Student: The target is an SDR family oxidoreductase from Actinomycetes: MHRLDNHTAVVTGGGSGIGAASARRLAAEGAAVAVIDLHGDAAAQTAAAIREAGGRAASYVADVRDRERLGVVVDEVVAEFGEIGVVFTGAGVSGARVDSHELSEQDWRGVLDINLNGTFFTIQAALPSLLRRGGGSVVTCGSTSSFVATQGGLAPYRASKGGVKMLTQTLAVEYAPQGIRVNSVCPGAVKTNLSNNTAAIVPTGGTVRNPSKPLSVPLGRYGEADEIASVVAFLASSDASYVTGQAILVDGGVTAE

The starting minibinder is: GWRAFLAAINDKDELRYLIVYLQNFIYHNQDLIQMLNNSITKFKKKAAKSSDPEKIAKLNKLIKRSREGIAELEADLAMAEEMLAAAKAKL

In silico complex, binder last:
Amino acid sequence: MHRLDNHTAVVTGGGSGIGAASARRLAAEGAAVAVIDLHGDAAAQTAAAIREAGGRAASYVADVRDRERLGVVVDEVVAEFGEIGVVFTGAGVSGARVDSHELSEQDWRGVLDINLNGTFFTIQAALPSLLRRGGGSVVTCGSTSSFVATQGGLAPYRASKGGVKMLTQTLAVEYAPQGIRVNSVCPGAVKTNLSNNTAAIVPTGGTVRNPSKPLSVPLGRYGEADEIASVVAFLASSDASYVTGQAILVDGGVTAE
Amino acid sequence: GWRAFLAAINDKDELRYLIVYLQNFIYHNQDLIQMLNNSITKFKKKAAKSSDPEKIAKLNKLIKRSREGIAELEADLAMAEEMLAAAKAKL
Repeated sequence: MHRLDNHTAVVTGGGSGIGAASARRLAAEGAAVAVIDLHGDAAAQTAAAIREAGGRAASYVADVRDRERLGVVVDEVVAEFGEIGVVFTGAGVSGARVDSHELSEQDWRGVLDINLNGTFFTIQAALPSLLRRGGGSVVTCGSTSSFVATQGGLAPYRASKGGVKMLTQTLAVEYAPQGIRVNSVCPGAVKTNLSNNTAAIVPTGGTVRNPSKPLSVPLGRYGEADEIASVVAFLASSDASYVTGQAILVDGGVTAE
Repeated sequence: GWRAFLAAINDKDELRYLIVYLQNFIYHNQDLIQMLNNSITKFKKKAAKSSDPEKIAKLNKLIKRSREGIAELEADLAMAEEMLAAAKAKL
């Protein structure tokens, strides 16, 4: 099934985890995929895997905090693959798990800069191309933390993911007349693989403190990155033509209890 | 493997970044293990309240699946903890 034939897709955080899984899935559905990551080797590995599978991809090195660089990368993507029809903003970090009164200013600012500002800057850079194309789909990466908070000291992470949810709604309403849909995928209880991430190690600050949590997973298992990627692909496609402004929990039922 | 990767890191700032990454990975896996243990507790309570053998059998399958997931996460956790200890020793 090729729901994304003749689409150009931009994926940030595309070197690892959900971003890499989403890049591969979008390519498997026919998109030409620009794999963007701060870690060039990781982005190149994802792009190479897509090409080995018969898809179209190229890798680009950018920090989502760098608005000017994102603009340059978007121009290069458009020159290579044509106007952008799909954006997935997969870049993000958890930050430190620290009691809020002990959280440094740098750790607070750092998480918001990547998760919230970086999401907006990526979309902002791509919007002129989406408008020239006459429409498209933007998928942001939220979290169960876009909806709920639990103990465990993740204030900037949760603030950033709450902000991503509202940013998604705002842009969806603003750009609906231009044929642009904007939605958020909100993962929960998803396994990360250490071996897949060794080339993409990303610095984060802080110390770790985690009290116990009452949450459970009704499906009785953790989710896989590919299970998030399939929802990204759905939201990117015309199968989601009446879906905009939404935050879609993909969490095995964690937040439904 | 990861030992060769670690041996190649000579910059202390890169090593500190690796340490933070591993701590977050360990924490994430511990969170998932706790969530699956909580699921097991809920499934056991439901099974104890039921007299329907088919419902009990389905709940026992879910418990088994949860335990298998925990075992996989514990294996990843053990490797990450070994890697973290090695990274701290190199610092």

Tutor: The structures here are models, so every effect on binding is a prediction rather than a measurement.

Student: What does L73K+M83L do to the binder?

Tutor: Predicted affinity is much lower. In the starting design, L73 rests against target K191 and Y222, and M83 against target L194, both from the binder's third helix. The variant has no reliable bound pose. A lysine beside K191 could be repelled, but either substitution may be responsible.

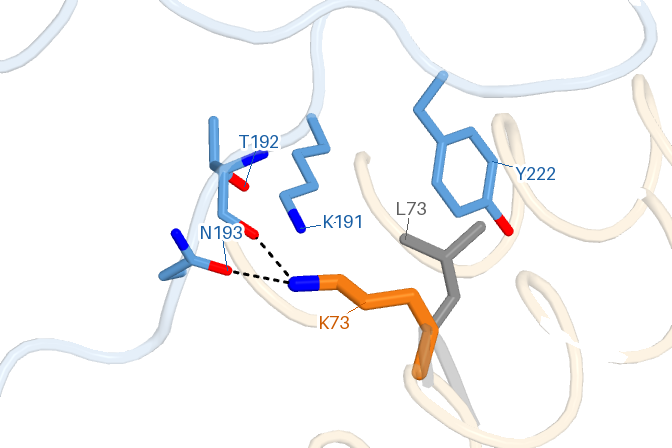
L73K near target K191, T192, N193 and Y222, with the old side chain gray, the new one orange and target residues blue. The close-ups each come from a single predicted structure, whose polar contacts are dashed; the description keeps to bonds found in a majority of the models.

Student: And L32G+L73V?

Tutor: Again predicted affinity is far lower, and the binder cannot be placed with confidence. L32, in the second helix, normally touches target A189. Glycine removes that side chain and tends to weaken helices, while valine shortens the reach toward target K191 and Y222.

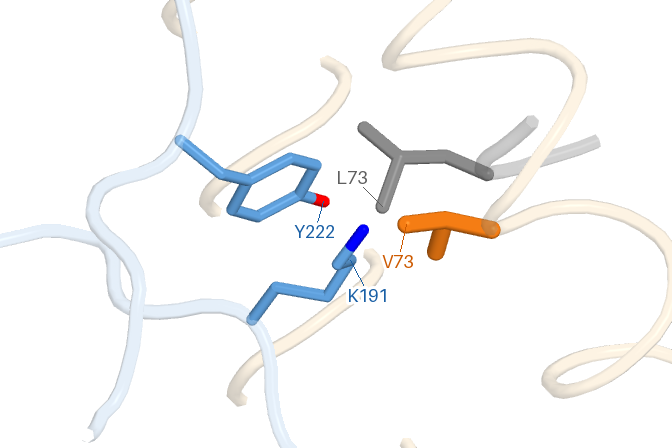
L73V with target K191 and Y222.

Student: How about N29D+M35F?

Tutor: That gives much lower predicted affinity, with no dependable pose. Binder N29 only grazes target T192, whereas M35 lies against the hydrophobic target residues L215, V217 and V254. A rigid ring may fit there less well than flexible methionine, though the added charge could also matter.

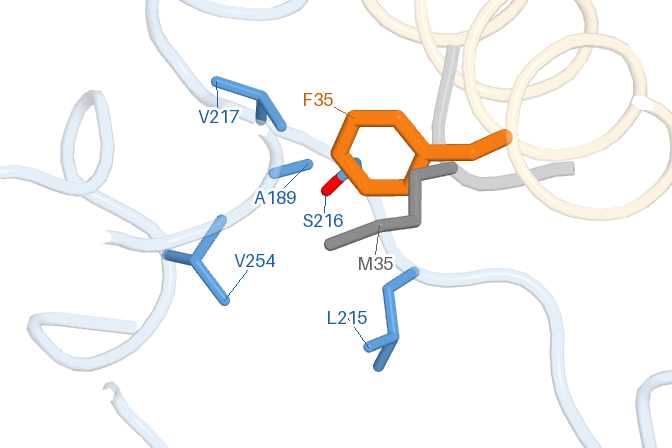
M35F among target A189, L215, S216, V217 and V254.

Student: What happens with M35D+L73I?

Tutor: Predicted affinity is lower. D35 touches target L215 and hydrogen bonds to its backbone, but loses V217 and V254. I73 keeps leucine's partners, and binder L32 gains contact with target Y222. The likelier cost is trading hydrophobic packing for a charge at 35.

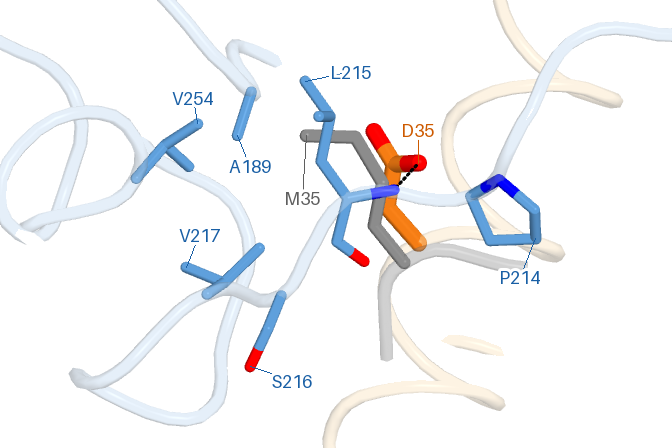
M35D beside target A189, P214, L215, S216, V217 and V254.

Student: What about L32G+L36P?

Tutor: The pair has far lower predicted affinity, and its placement is uncertain. L32 ordinarily meets target A189, and L36 meets target V217 and R221. Glycine and proline a turn apart probably disrupt the second helix as well as removing that packing.

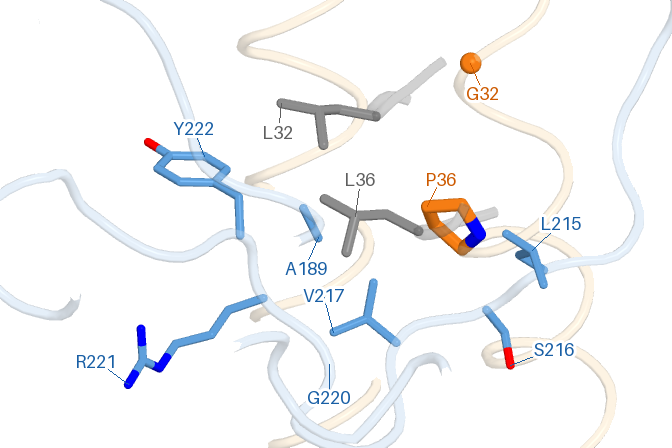
L32G+L36P overlaid on the earlier design's pose, with target A189, L215, S216, V217, G220, R221 and Y222.

Student: Does F5Y change anything?

Tutor: Predicted affinity is about the same. F5, in the first helix, leans on target T198. Tyrosine instead touches target N196 and hydrogen bonds to its backbone, apparently an even exchange. The starting sequence remains the working design.

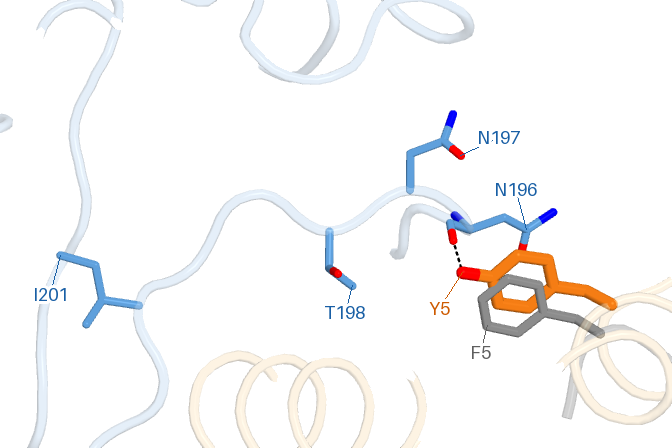
F5Y near target N196, N197, T198 and I201.

Student: How does F25L+M35K fare?

Tutor: Its predicted affinity is much lower. L25 keeps target L194 but swaps N193 for T192, and K35 keeps only target L215. The binder also loses Y21's contact with target L194, L73's with K191 and D31's salt bridge to R97. A charge on the hydrophobic patch may unsettle the wider interface, but F25L could contribute.

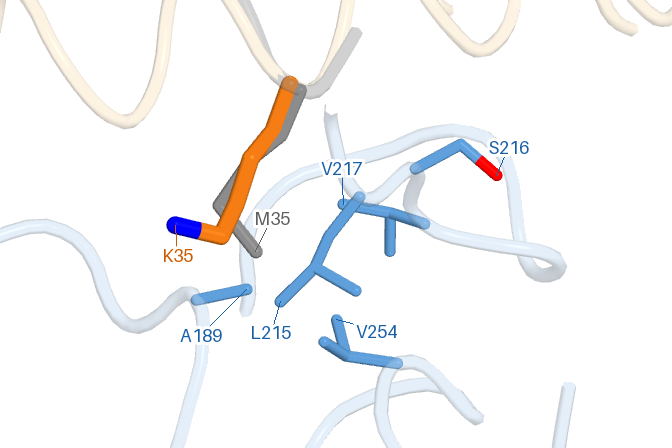
M35K with target A189, L215, S216, V217 and V254.

Student: And Y27L+L73F?

Tutor: Predicted affinity is far lower here too. L27 stays against target R97 and trades R209 for V208, while F73 retains target K191 and Y222. Elsewhere, binder H28 leaves target V190 and T192, and L36 leaves V217. Binder D31, M35 and E72 gain contacts with target S212, P214 and K191, respectively. This suggests a shift to a poorer fit, with neither substitution singled out.

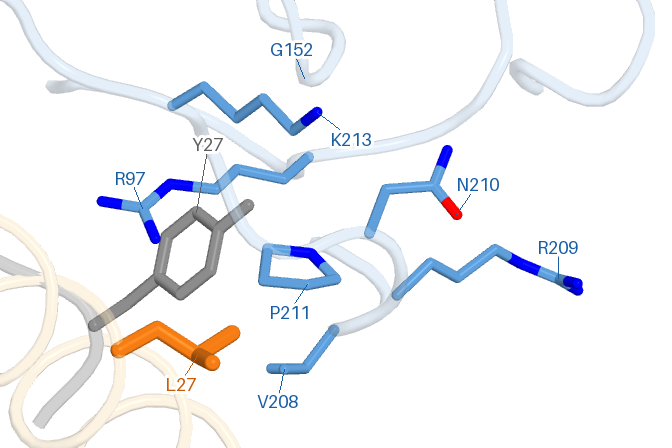
Y27L near target R97, G152, V208, R209, N210, P211 and K213.

Student: What comes of D31Y+L36A?

Tutor: Much lower predicted affinity, without a trustworthy pose. Tyrosine cannot make D31's salt bridge to target R97, and alanine is probably too short to replace L36 against target V217 and R221.

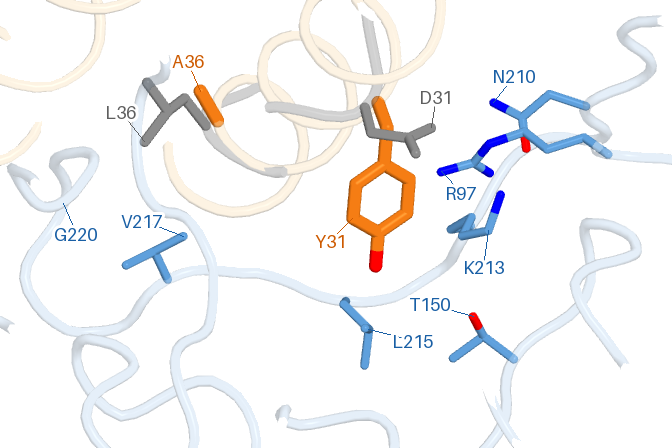
D31Y+L36A overlaid on the earlier design's pose, with target R97, T150, N210, K213, L215, V217 and G220.

Student: What about L36F+F43L?

Tutor: Predicted affinity is again far lower, and no convincing pose emerges. A ring at 36 might crowd target V217 and R221, while leucine at 43 might cover target G220 less well than phenylalanine. Their effects cannot be separated.

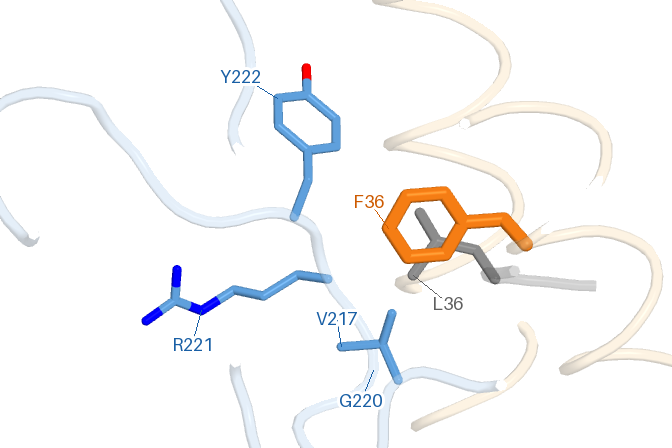
L36F beside target V217, G220, R221 and Y222.

Student: And Y17R+G69N?

Tutor: Predicted affinity is higher, so this becomes the working design. Binder Y17 and G69 only brush target I201 and Y222, respectively. R17, in the second helix, packs against target T198 and makes a backbone-to-backbone hydrogen bond with A199. N69, in the third, contacts target R221 and Y222 and hydrogen bonds to the latter's backbone. Either could help, since loops often leave backbone groups free for pairing.

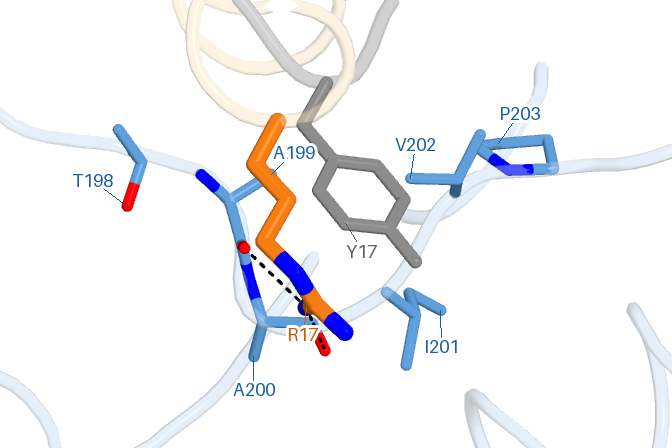
Y17R along target T198, A199, A200, I201, V202 and P203.

Student: What does H28D do on top of that?

Tutor: It gives higher predicted affinity and joins the working design. Histidine's hydrogen bond to the target V190 backbone and its packing on T192 both disappear. D28 barely reaches target R97, while binder L32 gains contact with target Y222. Attraction to the arginine or better seating of the helix may outweigh the losses, though the contacts do not settle it.

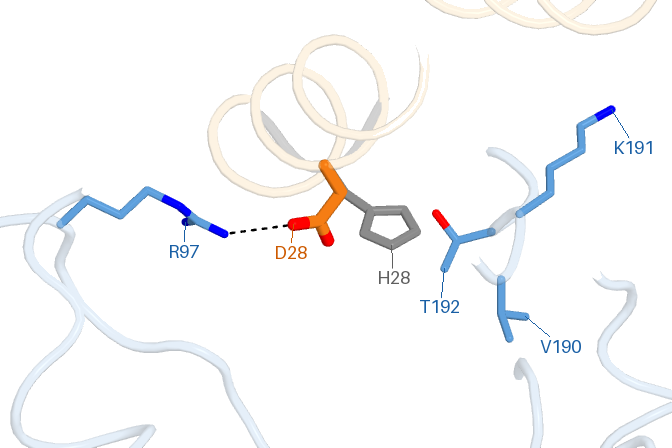
H28D near target R97, V190, K191 and T192.

Student: How about F5K?

Tutor: Predicted affinity is essentially unchanged. In the current working design F5 touches target N196, and lysine does likewise, so the ring seems dispensable. The substitution is not kept.

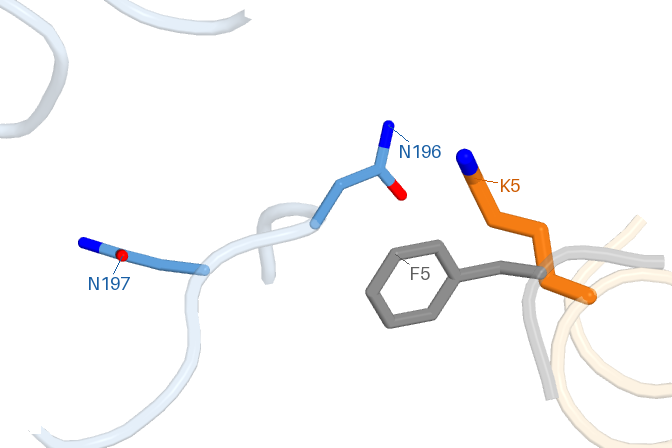
F5K with target N196 and N197.

Student: And F5K+I19V?

Tutor: That also leaves predicted affinity about level, and the working design stands. K5 adds a hydrogen bond to target N196, and neither residue at 19 steadily touches the target. Binder Y27, Q30 and D31 gain hydrogen bonds to target N210, while A80 loses L194. Extra hydrogen bonds need not pay, perhaps because they replace bonds to water.

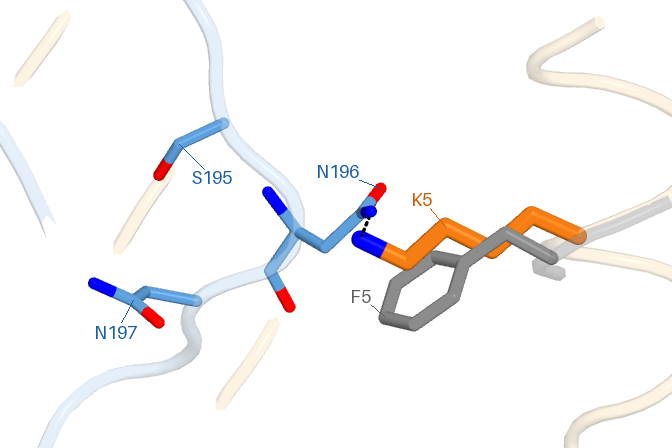
F5K near target S195, N196 and N197.

Student: What happens with Y21W+L62I?

Tutor: Predicted affinity is lower. Binder Y21 lies against target L194, N197, T198 and A199, and hydrogen bonds to S195 and its backbone. Tryptophan packs on L194, T198 and I201 but loses those bonds, and binder R17 loses its hold on target T198 through A200. New contacts from binder N24 to target G95 and F25 to T192 apparently fall short. Position 62 only grazes target L219 and G220 either way, making the bulkier ring the likelier cause.

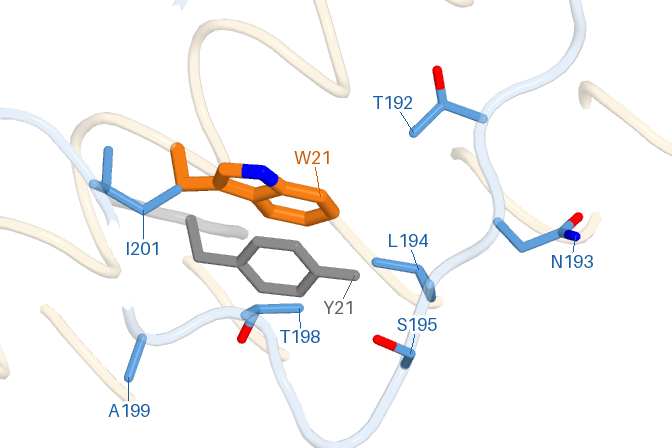
Y21W among target T192, N193, L194, S195, T198, A199 and I201.

Student: What about F5K+N69G?

Tutor: There is little change in predicted affinity, so the working design keeps F5 and N69. K5 again hydrogen bonds to target N196, while G69 gives up target R221 and scarcely touches Y222. Binder R17 shifts its packing from target T198 to A199, and M83 touches L194. Since F5K alone is neutral, N69 seems dispensable here, hinting that Y17R supplies more of their earlier joint gain.

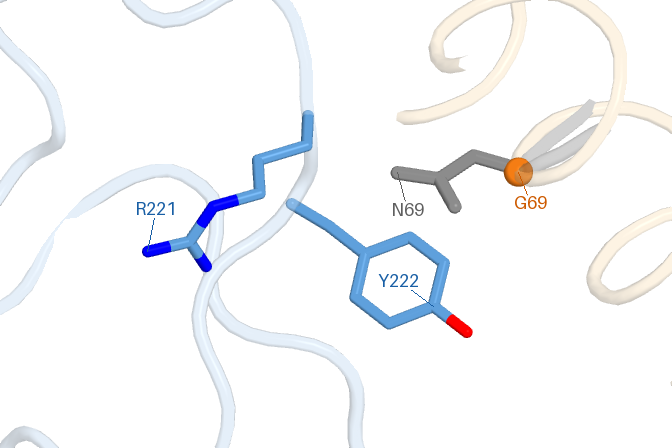
N69G beside target R221 and Y222.

Student: And D31E+M83Y?

Tutor: Predicted affinity is higher, and both are kept. By now D31 hydrogen bonds to target S212 and touches P214, as does glutamate. M83 has no steady contact in the working design, whereas Y83 packs on target L194. Binder F5 and L18 gain target T198, and A80 loses L194. The ring covering that leucine is a plausible reason, but neither substitution is tested alone.

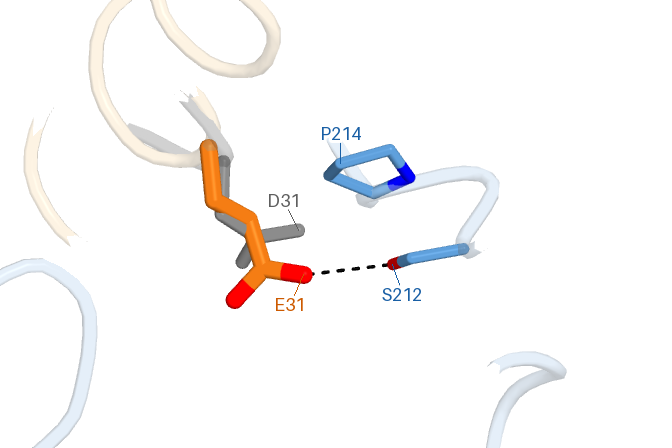
D31E with target S212 and P214.

Student: Which design is best overall?

Tutor: That last variant, carrying Y17R+H28D+D31E+G69N+M83Y. Its predicted affinity is much higher than the start's, and its interface is modeled with confidence: GWRAFLAAINDKDELRRLIVYLQNFIYDNQELIQMLNNSITKFKKKAAKSSDPEKIAKLNKLIKRSRENIAELEADLAMAEEYLAAAKAKL

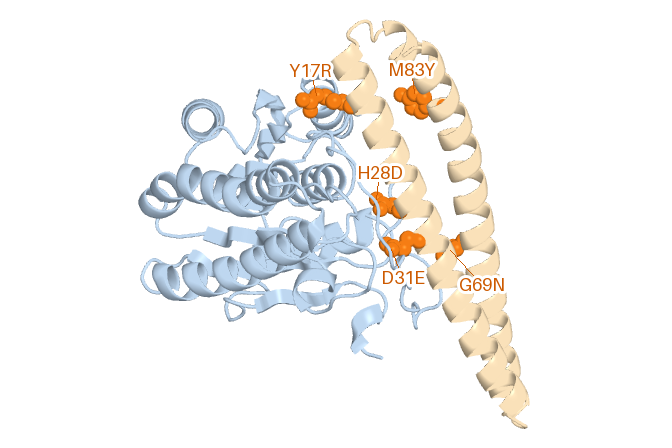
The final complex, with the target pale blue, the binder pale orange and side chains that differ from the start as orange spheres.

Student: So what does this target want from a binder?

Tutor: The predictions favor two helices laid against its loops. At the center, they favor flexible hydrophobic side chains: binder L32, M35, L36 and L73, covering target A189, K191, L215, V217, R221, Y222 and V254. Around target L194, they favor the binder's aromatic Y21, F25 and Y83, with Y21 also bonding to S195 and R17 pairing with the backbone at A199 and A200.

Polar partners complete the final model. Binder D28, K42 and D76 form salt bridges with target R97, E257 and K191, respectively, and E31 bonds to target S212. Binder N38, S39 and S66 bond to the target backbone, though they and K42 and D76 are never varied. Positions 5 and 69 appear tolerant.

The predictions argue against charge or a ring at 35, glycine at 32, proline or a size change at 36, replacing L73, and tryptophan at 21. All those warnings come from paired substitutions, so they are firmer for the region than for any single residue.